Student: A phenylalanine sits in a loop of this target, Topoisomerase II from Chromatiaceae (possibly one domain of it), beside strands bearing leucines and valine. How does the nanobody meet it?

Target sequence: MQRYYFTLDIPASEYLRYYSGAAARALVKTHDGRTLSLPAVNLRRFVTNAGIRGTFCLTVDDDQRFVSLERQDHATPGVRA

Starting nanobody: QVQLVEYGGGSVQAGGYLRLSCVASGSTSRIDDMGWYRQAPGKERELVASIDRDGSTNYADSVKGRFTISRDNAKNTVYLQMNSLKPEDTAVYYCAATGSGDIALHYWGQGTQVTVSS

Predicted starting complex, target first:
Amino acid sequence: MQRYYFTLDIPASEYLRYYSGAAARALVKTHDGRTLSLPAVNLRRFVTNAGIRGTFCLTVDDDQRFVSLERQDHATPGVRA
Amino acid sequence: QVQLVEYGGGSVQAGGYLRLSCVASGSTSRIDDMGWYRQAPGKERELVASIDRDGSTNYADSVKGRFTISRDNAKNTVYLQMNSLKPEDTAVYYCAATGSGDIALHYWGQGTQVTVSS
Repeated sequence: MQRYYFTLDIPASEYLRYYSGAAARALVKTHDGRTLSLPAVNLRRFVTNAGIRGTFCLTVDDDQRFVSLERQDHATPGVRA
Repeated sequence: QVQLVEYGGGSVQAGGYLRLSCVASGSTSRIDDMGWYRQAPGKERELVASIDRDGSTNYADSVKGRFTISRDNAKNTVYLQMNSLKPEDTAVYYCAATGSGDIALHYWGQGTQVTVSS
């Protein structure tokens, strides 16, 4: 298992223009300096009226297959405070 | 986990030639495309040439007929033969590779300087 962390700030209009298609891929730069591309469909569940914003953790297996994508900043720091 | 190391950069007079090579090491069985990009000062990095696993090539219009990309899959090495060099070819040349799979890692070398003097 390999994990990659990256931050996105994609306005809603840019998402609709470039990333909403069924075959669209997103190029992201990871915090450790790597570049990767992933099917943009994996980002769709994180889209809001503001677009896609946040820090994400992508987990892949040893064959570079998608395992999971988790938003880190939805972990609600201080929501109970 | 793929490392790319470029060789063959340097200085040459206009009209001269250079041959770049790039050796991939590590988990190289998952590399699909390999290629060369370049970046001149104040410009964005641009594709120069790419070659896929099957040997199909693609070239920037500015280098067609002068540059030839080739690949030795047994050595995990890609070559760029640069002929008829011009001062506008001056740039840092980066080896690049794209991994296979759902999540395609893009790998870059450290870059090698090519300088063409008039």

Tutor: That is target Phe66, which the binder's CDR3 loop touches while pairing backbones with target Thr35, Ser37 and Gln64. Numbering is sequential, without an antibody scheme. All structures and binding effects here are computed, and only experiments could confirm them. Each round builds on the reference, the best design so far.

Student: Round one is R30K/T98I. In CDR1, Arg30 forms a salt bridge with target Asp63 and hydrogen-bonds to the backbone of target Asp62. In CDR3, Thr98 has no lasting contact. What happens?

Tutor: The pair is expected to help and becomes the reference. Lys30 keeps only the Asp62 bond, and Ile98 finds no partner, so the contacts leave the gain unexplained.

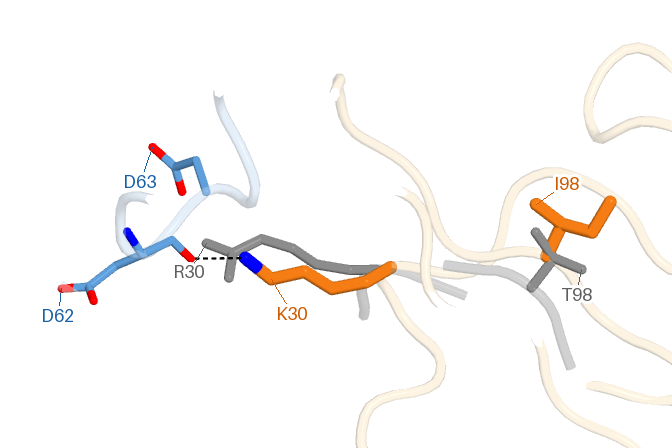
R30K/T98I near target Asp62 and Asp63, with old side chains gray, new ones orange and target residues blue. Dashes in these pictures mark polar contacts in a single prediction; some don't hold up in repeat predictions, and the text doesn't count them.

Student: What about I103V? Ile103 rests against target Leu36, Leu38, Leu58, Val60 and Phe66, its backbone bonded to target Gln64.

Tutor: It is a better predicted binder and is kept. Val103 gives up only Leu38. This hydrophobic patch may accommodate the shorter branched side chain more comfortably.

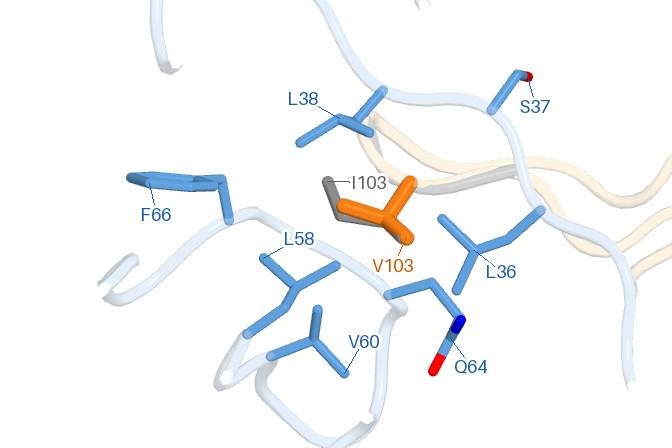
I103V among target Leu36, Leu38, Leu58, Val60 and Phe66.

Student: And A104T? Ala104 pairs backbones with target Ser37.

Tutor: That scores far below the reference. Thr104 keeps the pairing, but binder His106 loses its contact with target Leu36 and its hydrogen bond to Ser37. Perhaps the added bulk disturbs how the strands lie together.

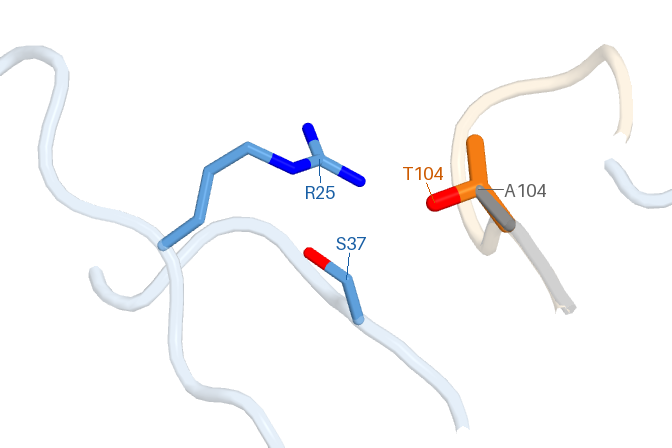
A104T beside target Arg25 and Ser37.

Student: V103M/A104I changes both the valine on the hydrophobic patch and the alanine opposite target Ser37. How does it fare?

Tutor: It is expected to hurt badly. The binder cannot be placed reliably. Crowding is plausible, though neither swap is isolated.

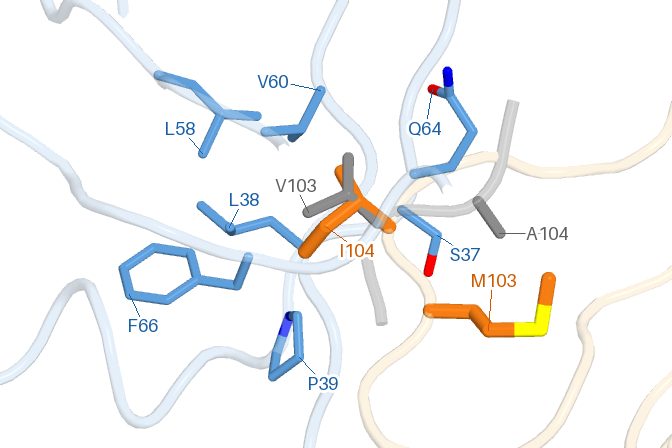
V103M/A104I with target Ser37, Leu58, Val60 and Phe66.

Student: What of D102M/L105R? Asp102 hydrogen-bonds with target Arg25, Gln64 and Phe66 and leans on Arg65. Leu105 touches target Tyr4 and Leu36.

Tutor: This is a much poorer predicted binder, with no dependable structure. Losing a polar side chain or bringing charge onto a hydrophobic surface could each be responsible.

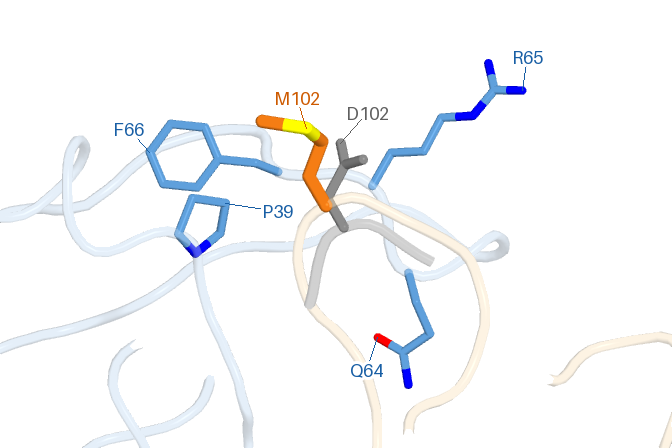
D102M near target Pro39, Gln64, Arg65 and Phe66.

Student: Then D102N/A104I, replacing that hydrogen-bonded aspartate and the alanine at target Ser37?

Tutor: It is expected to reduce affinity sharply, and the binding arrangement is uncertain. Given the threonine result, Ile104 is a suspect, but the lost charge may matter too.

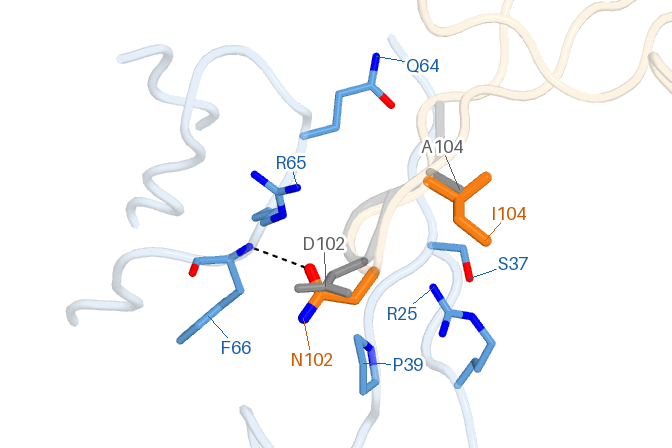
D102N/A104I with target Arg25, Ser37, Gln64 and Phe66.

Student: How about D33E/S100Y/L105V? Asp33 in CDR1 has no stable contact, Ser100 grazes target Gln64, and Leu105 lies against target Tyr4 and Leu36.

Tutor: The combination is predicted to be very harmful on this reference. Glu33 and Tyr100 add no contacts, Val105 loses Tyr4, and binder His106 leaves Leu36. Packing may loosen here, but no single swap can be blamed.

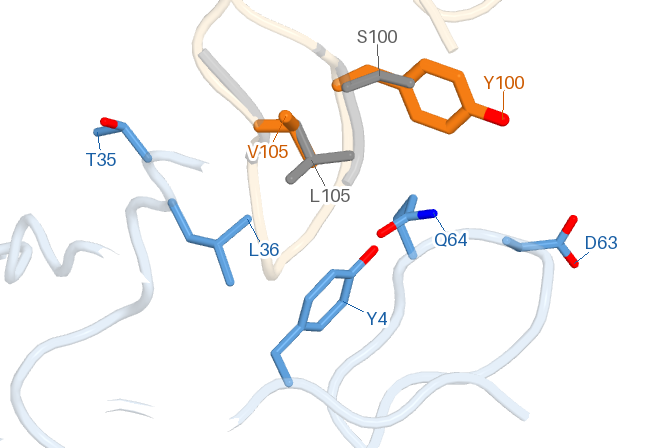
L105V/S100Y with target Tyr4, Leu36, Asp63 and Gln64.

Student: And A104Y/L105Y, where alanine pairs with target Ser37 and leucine meets target Tyr4 and Leu36?

Tutor: It scores far below the reference, leaving no trustworthy contacts to read. Two aromatic rings may be too bulky for this stretch.

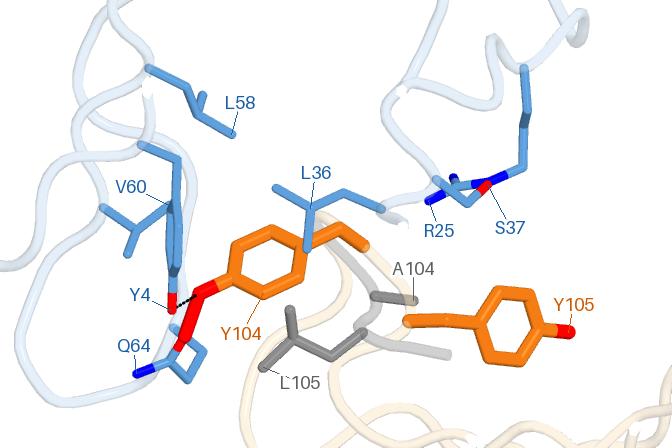
A104Y/L105Y near target Tyr4, Arg25, Leu36 and Ser37.

Student: What does G99I/D102E/H106Y do? Gly99 has no regular partner, and Asp102 holds target Arg25 and the loop from Gln64 to Phe66. His106 touches target Leu27, Thr35, Leu36 and Ser37, bonding to Thr35 and Ser37.

Tutor: Together they are expected to enhance affinity, giving a new reference. Ile99 reaches target Gln64. Glu102 keeps the hydrogen bonds and trades target Arg65 for Pro39, while Tyr106 retains only Thr35. Binder Tyr107 gains packing and a hydrogen bond with target Arg34, and Val103 shifts from target Leu58 to Leu38. CDR3 may sit better overall, though the credit cannot be divided.

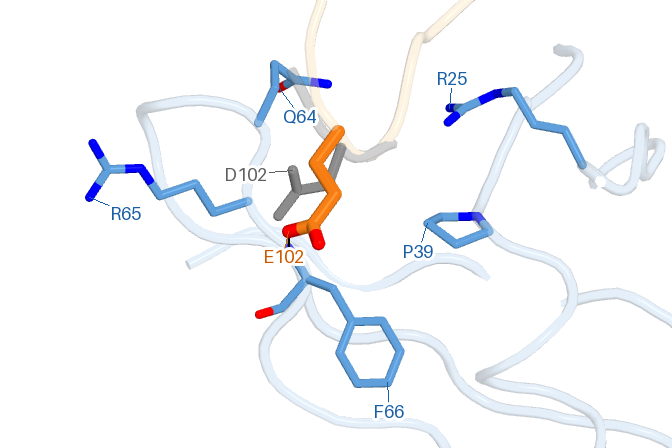
D102E with target Arg25, Pro39, Gln64, Arg65 and Phe66.

Student: What about L105V alone? Leu105 now touches target Tyr4, Arg34 and Leu36.

Tutor: It scores above the reference and carries forward. Val105 drops Arg34 but holds Leu36 and, unlike in round seven, Tyr4. Binder Val103 loses target Leu38. Whether valine fits seems to depend on the surrounding loop.

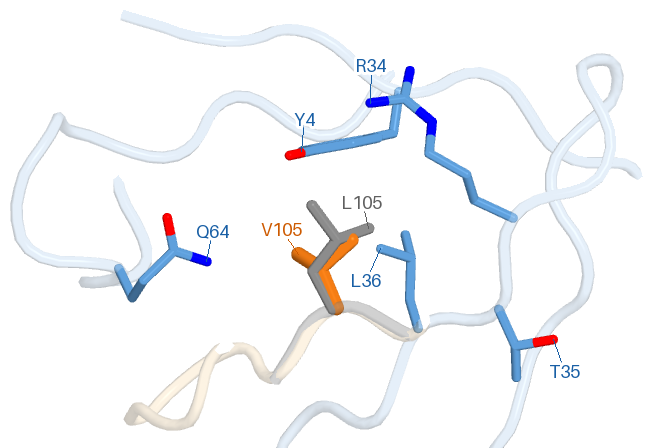
L105V beside target Tyr4, Arg34 and Leu36.

Student: And E102R/V105E? Glu102 contacts target Arg25, Pro39, Gln64 and Phe66, while Val105 covers target Tyr4 and Leu36.

Tutor: These swaps are expected to hurt greatly, and no reliable complex emerges. Arg102 might be repelled by nearby target arginines, and Glu105 would put charge against hydrophobic side chains.

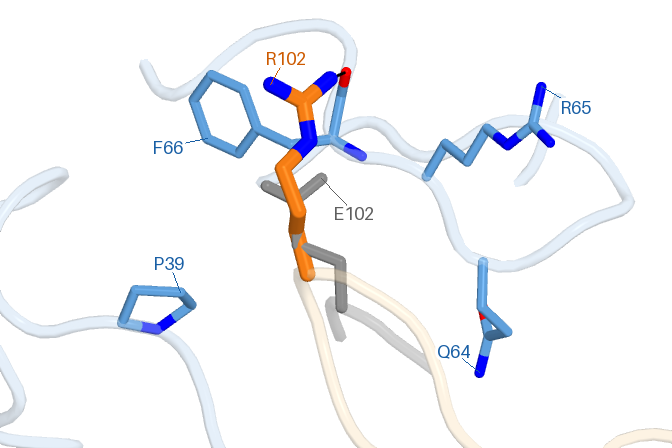
E102R near target Pro39, Gln64, Arg65 and Phe66.

Student: How does A104P/V105T fare, altering the backbone partner of target Ser37 and the valine on target Tyr4 and Leu36?

Tutor: It is a far poorer predicted binder. Pro104 keeps the backbone bond and presses against Ser37. Thr105 adds contact with target Arg34 and a hydrogen bond to target Gln64, while Glu102 loses target Pro39. Proline's rigidity or threonine's polarity may outweigh the added contacts.

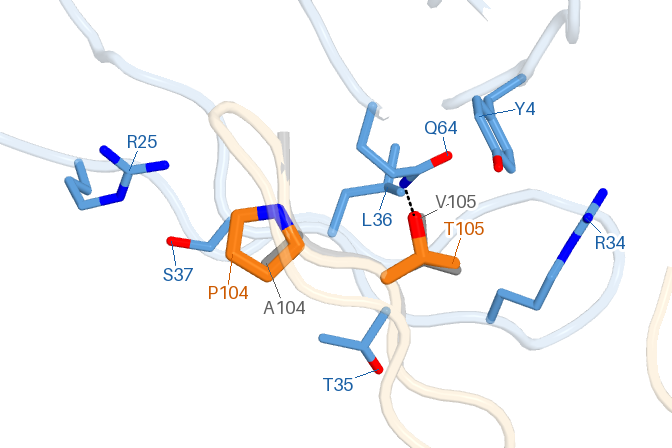
A104P/V105T with target Tyr4, Arg34, Leu36, Ser37 and Gln64.

Student: What of V103F? In this reference, Val103 touches target Val60 and Phe66 and bonds through its backbone to target Gln64.

Tutor: The swap is predicted to be harmful. Phe103 additionally reaches target Leu38, Pro39, Asn42 and Leu58, but both it and Glu102 lose backbone pairing with Gln64. Glu102 also loses its Phe66 bond, and Ile99 leaves Gln64. The ring probably pushes CDR3 away from that target loop.

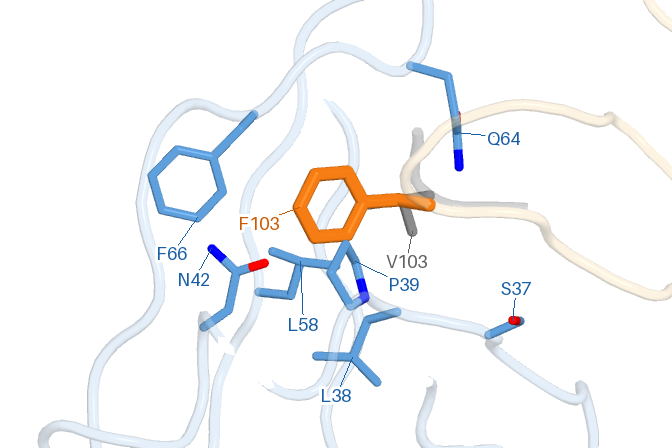
V103F among target Leu38, Pro39, Asn42, Leu58, Gln64 and Phe66.

Student: And D33E/S100Y? Binder Asp33 still lacks a steady partner, and Ser100 only brushes target Gln64.

Tutor: This is a better predicted binder and becomes the reference. Neither residue gains contacts, and Tyr107 loses its hydrogen bond to target Arg34, so the reason is unclear. All the swaps from round seven are now present, suggesting that their effect depends on G99I/D102E/H106Y.

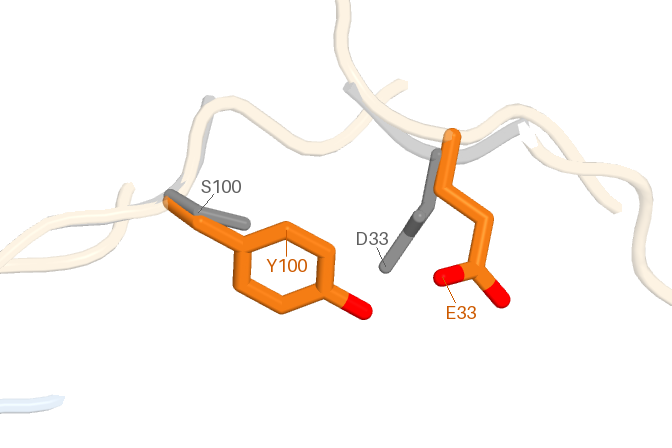
D33E/S100Y, with no target residue near enough to draw.

Student: What happens with V103G/Y106L? Val103 sits on target Leu58, Val60 and Phe66 and bonds to Gln64. Tyr106 touches and pairs backbones with target Thr35.

Tutor: It is expected to reduce affinity greatly, and the binder's position is unresolved. Glycine removes hydrophobic packing and adds flexibility, a plausible cause, although Leu106 may contribute.

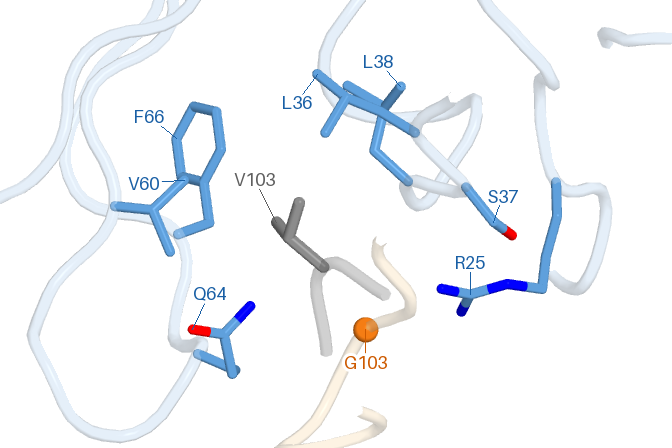
V103G laid onto the earlier design's pose, with target Leu36, Val60, Gln64 and Phe66.

Student: And V103M alone, replacing that same valine on target Leu58, Val60 and Phe66?

Tutor: It scores below the reference. Met103 keeps valine's contacts and adds packing with target Leu38, Pro39 and Gln64, but Val105 moves from target Leu36 to Arg34. The longer side chain may displace the neighboring stretch of CDR3.

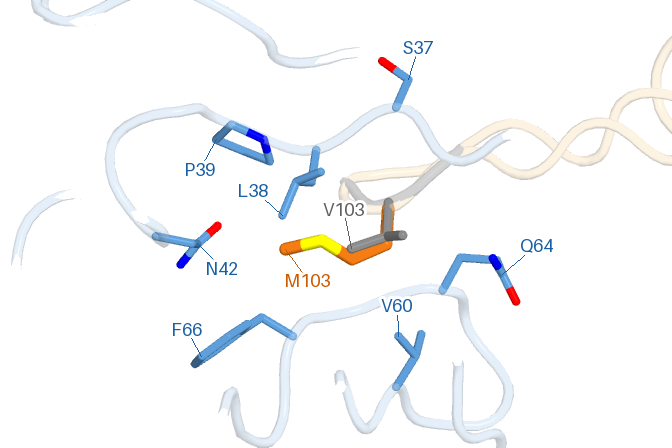
V103M among target Leu38, Pro39, Val60, Gln64 and Phe66.

Student: Which design is best overall?

Tutor: The one from round fourteen, carrying R30K/D33E/T98I/G99I/S100Y/D102E/I103V/L105V/H106Y. It scores far above the start, with a confidently predicted interface.

Final sequence: QVQLVEYGGGSVQAGGYLRLSCVASGSTSKIDEMGWYRQAPGKERELVASIDRDGSTNYADSVKGRFTISRDNAKNTVYLQMNSLKPEDTAVYYCAAIIYGEVAVYYWGQGTQVTVSS

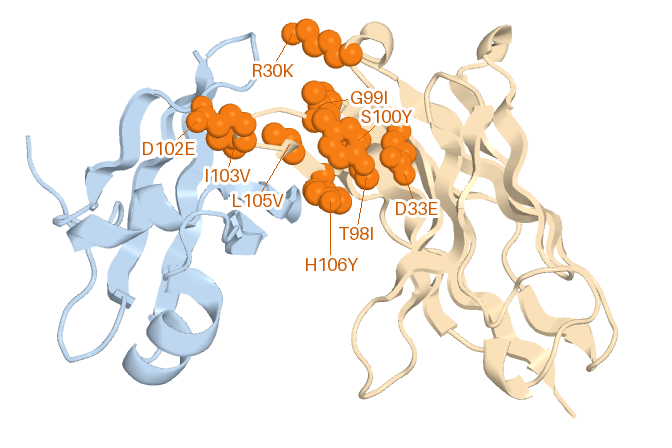
The final complex, with the target pale blue, the binder pale orange and side chains that differ from the start as orange spheres.

Student: So what does this target want from a binder?

Tutor: The predictions favor a CDR3 that preserves backbone pairing: binder 102 and 103 with target Gln64, 104 with target Ser37, and 106 with target Thr35. They favor an acidic residue at 102, valine at 103 against target Leu58, Val60 and Phe66, little alanine at 104, and a compact hydrophobic side chain at 105 against target Tyr4 and Leu36. Binder Ile99, Glu102 and Tyr106 are supported only as a group. At the edge, binder Gln1 and Tyr107 meet target Arg34, and Trp108 bonds to target Thr35.

The predictions disfavor long or aromatic side chains at 103, even when they add contacts, and every larger replacement tried at 104. Glycine at 103, loss of the acid at 102, and polar or charged residues at 105 also look risky, though that evidence comes only from combined swaps.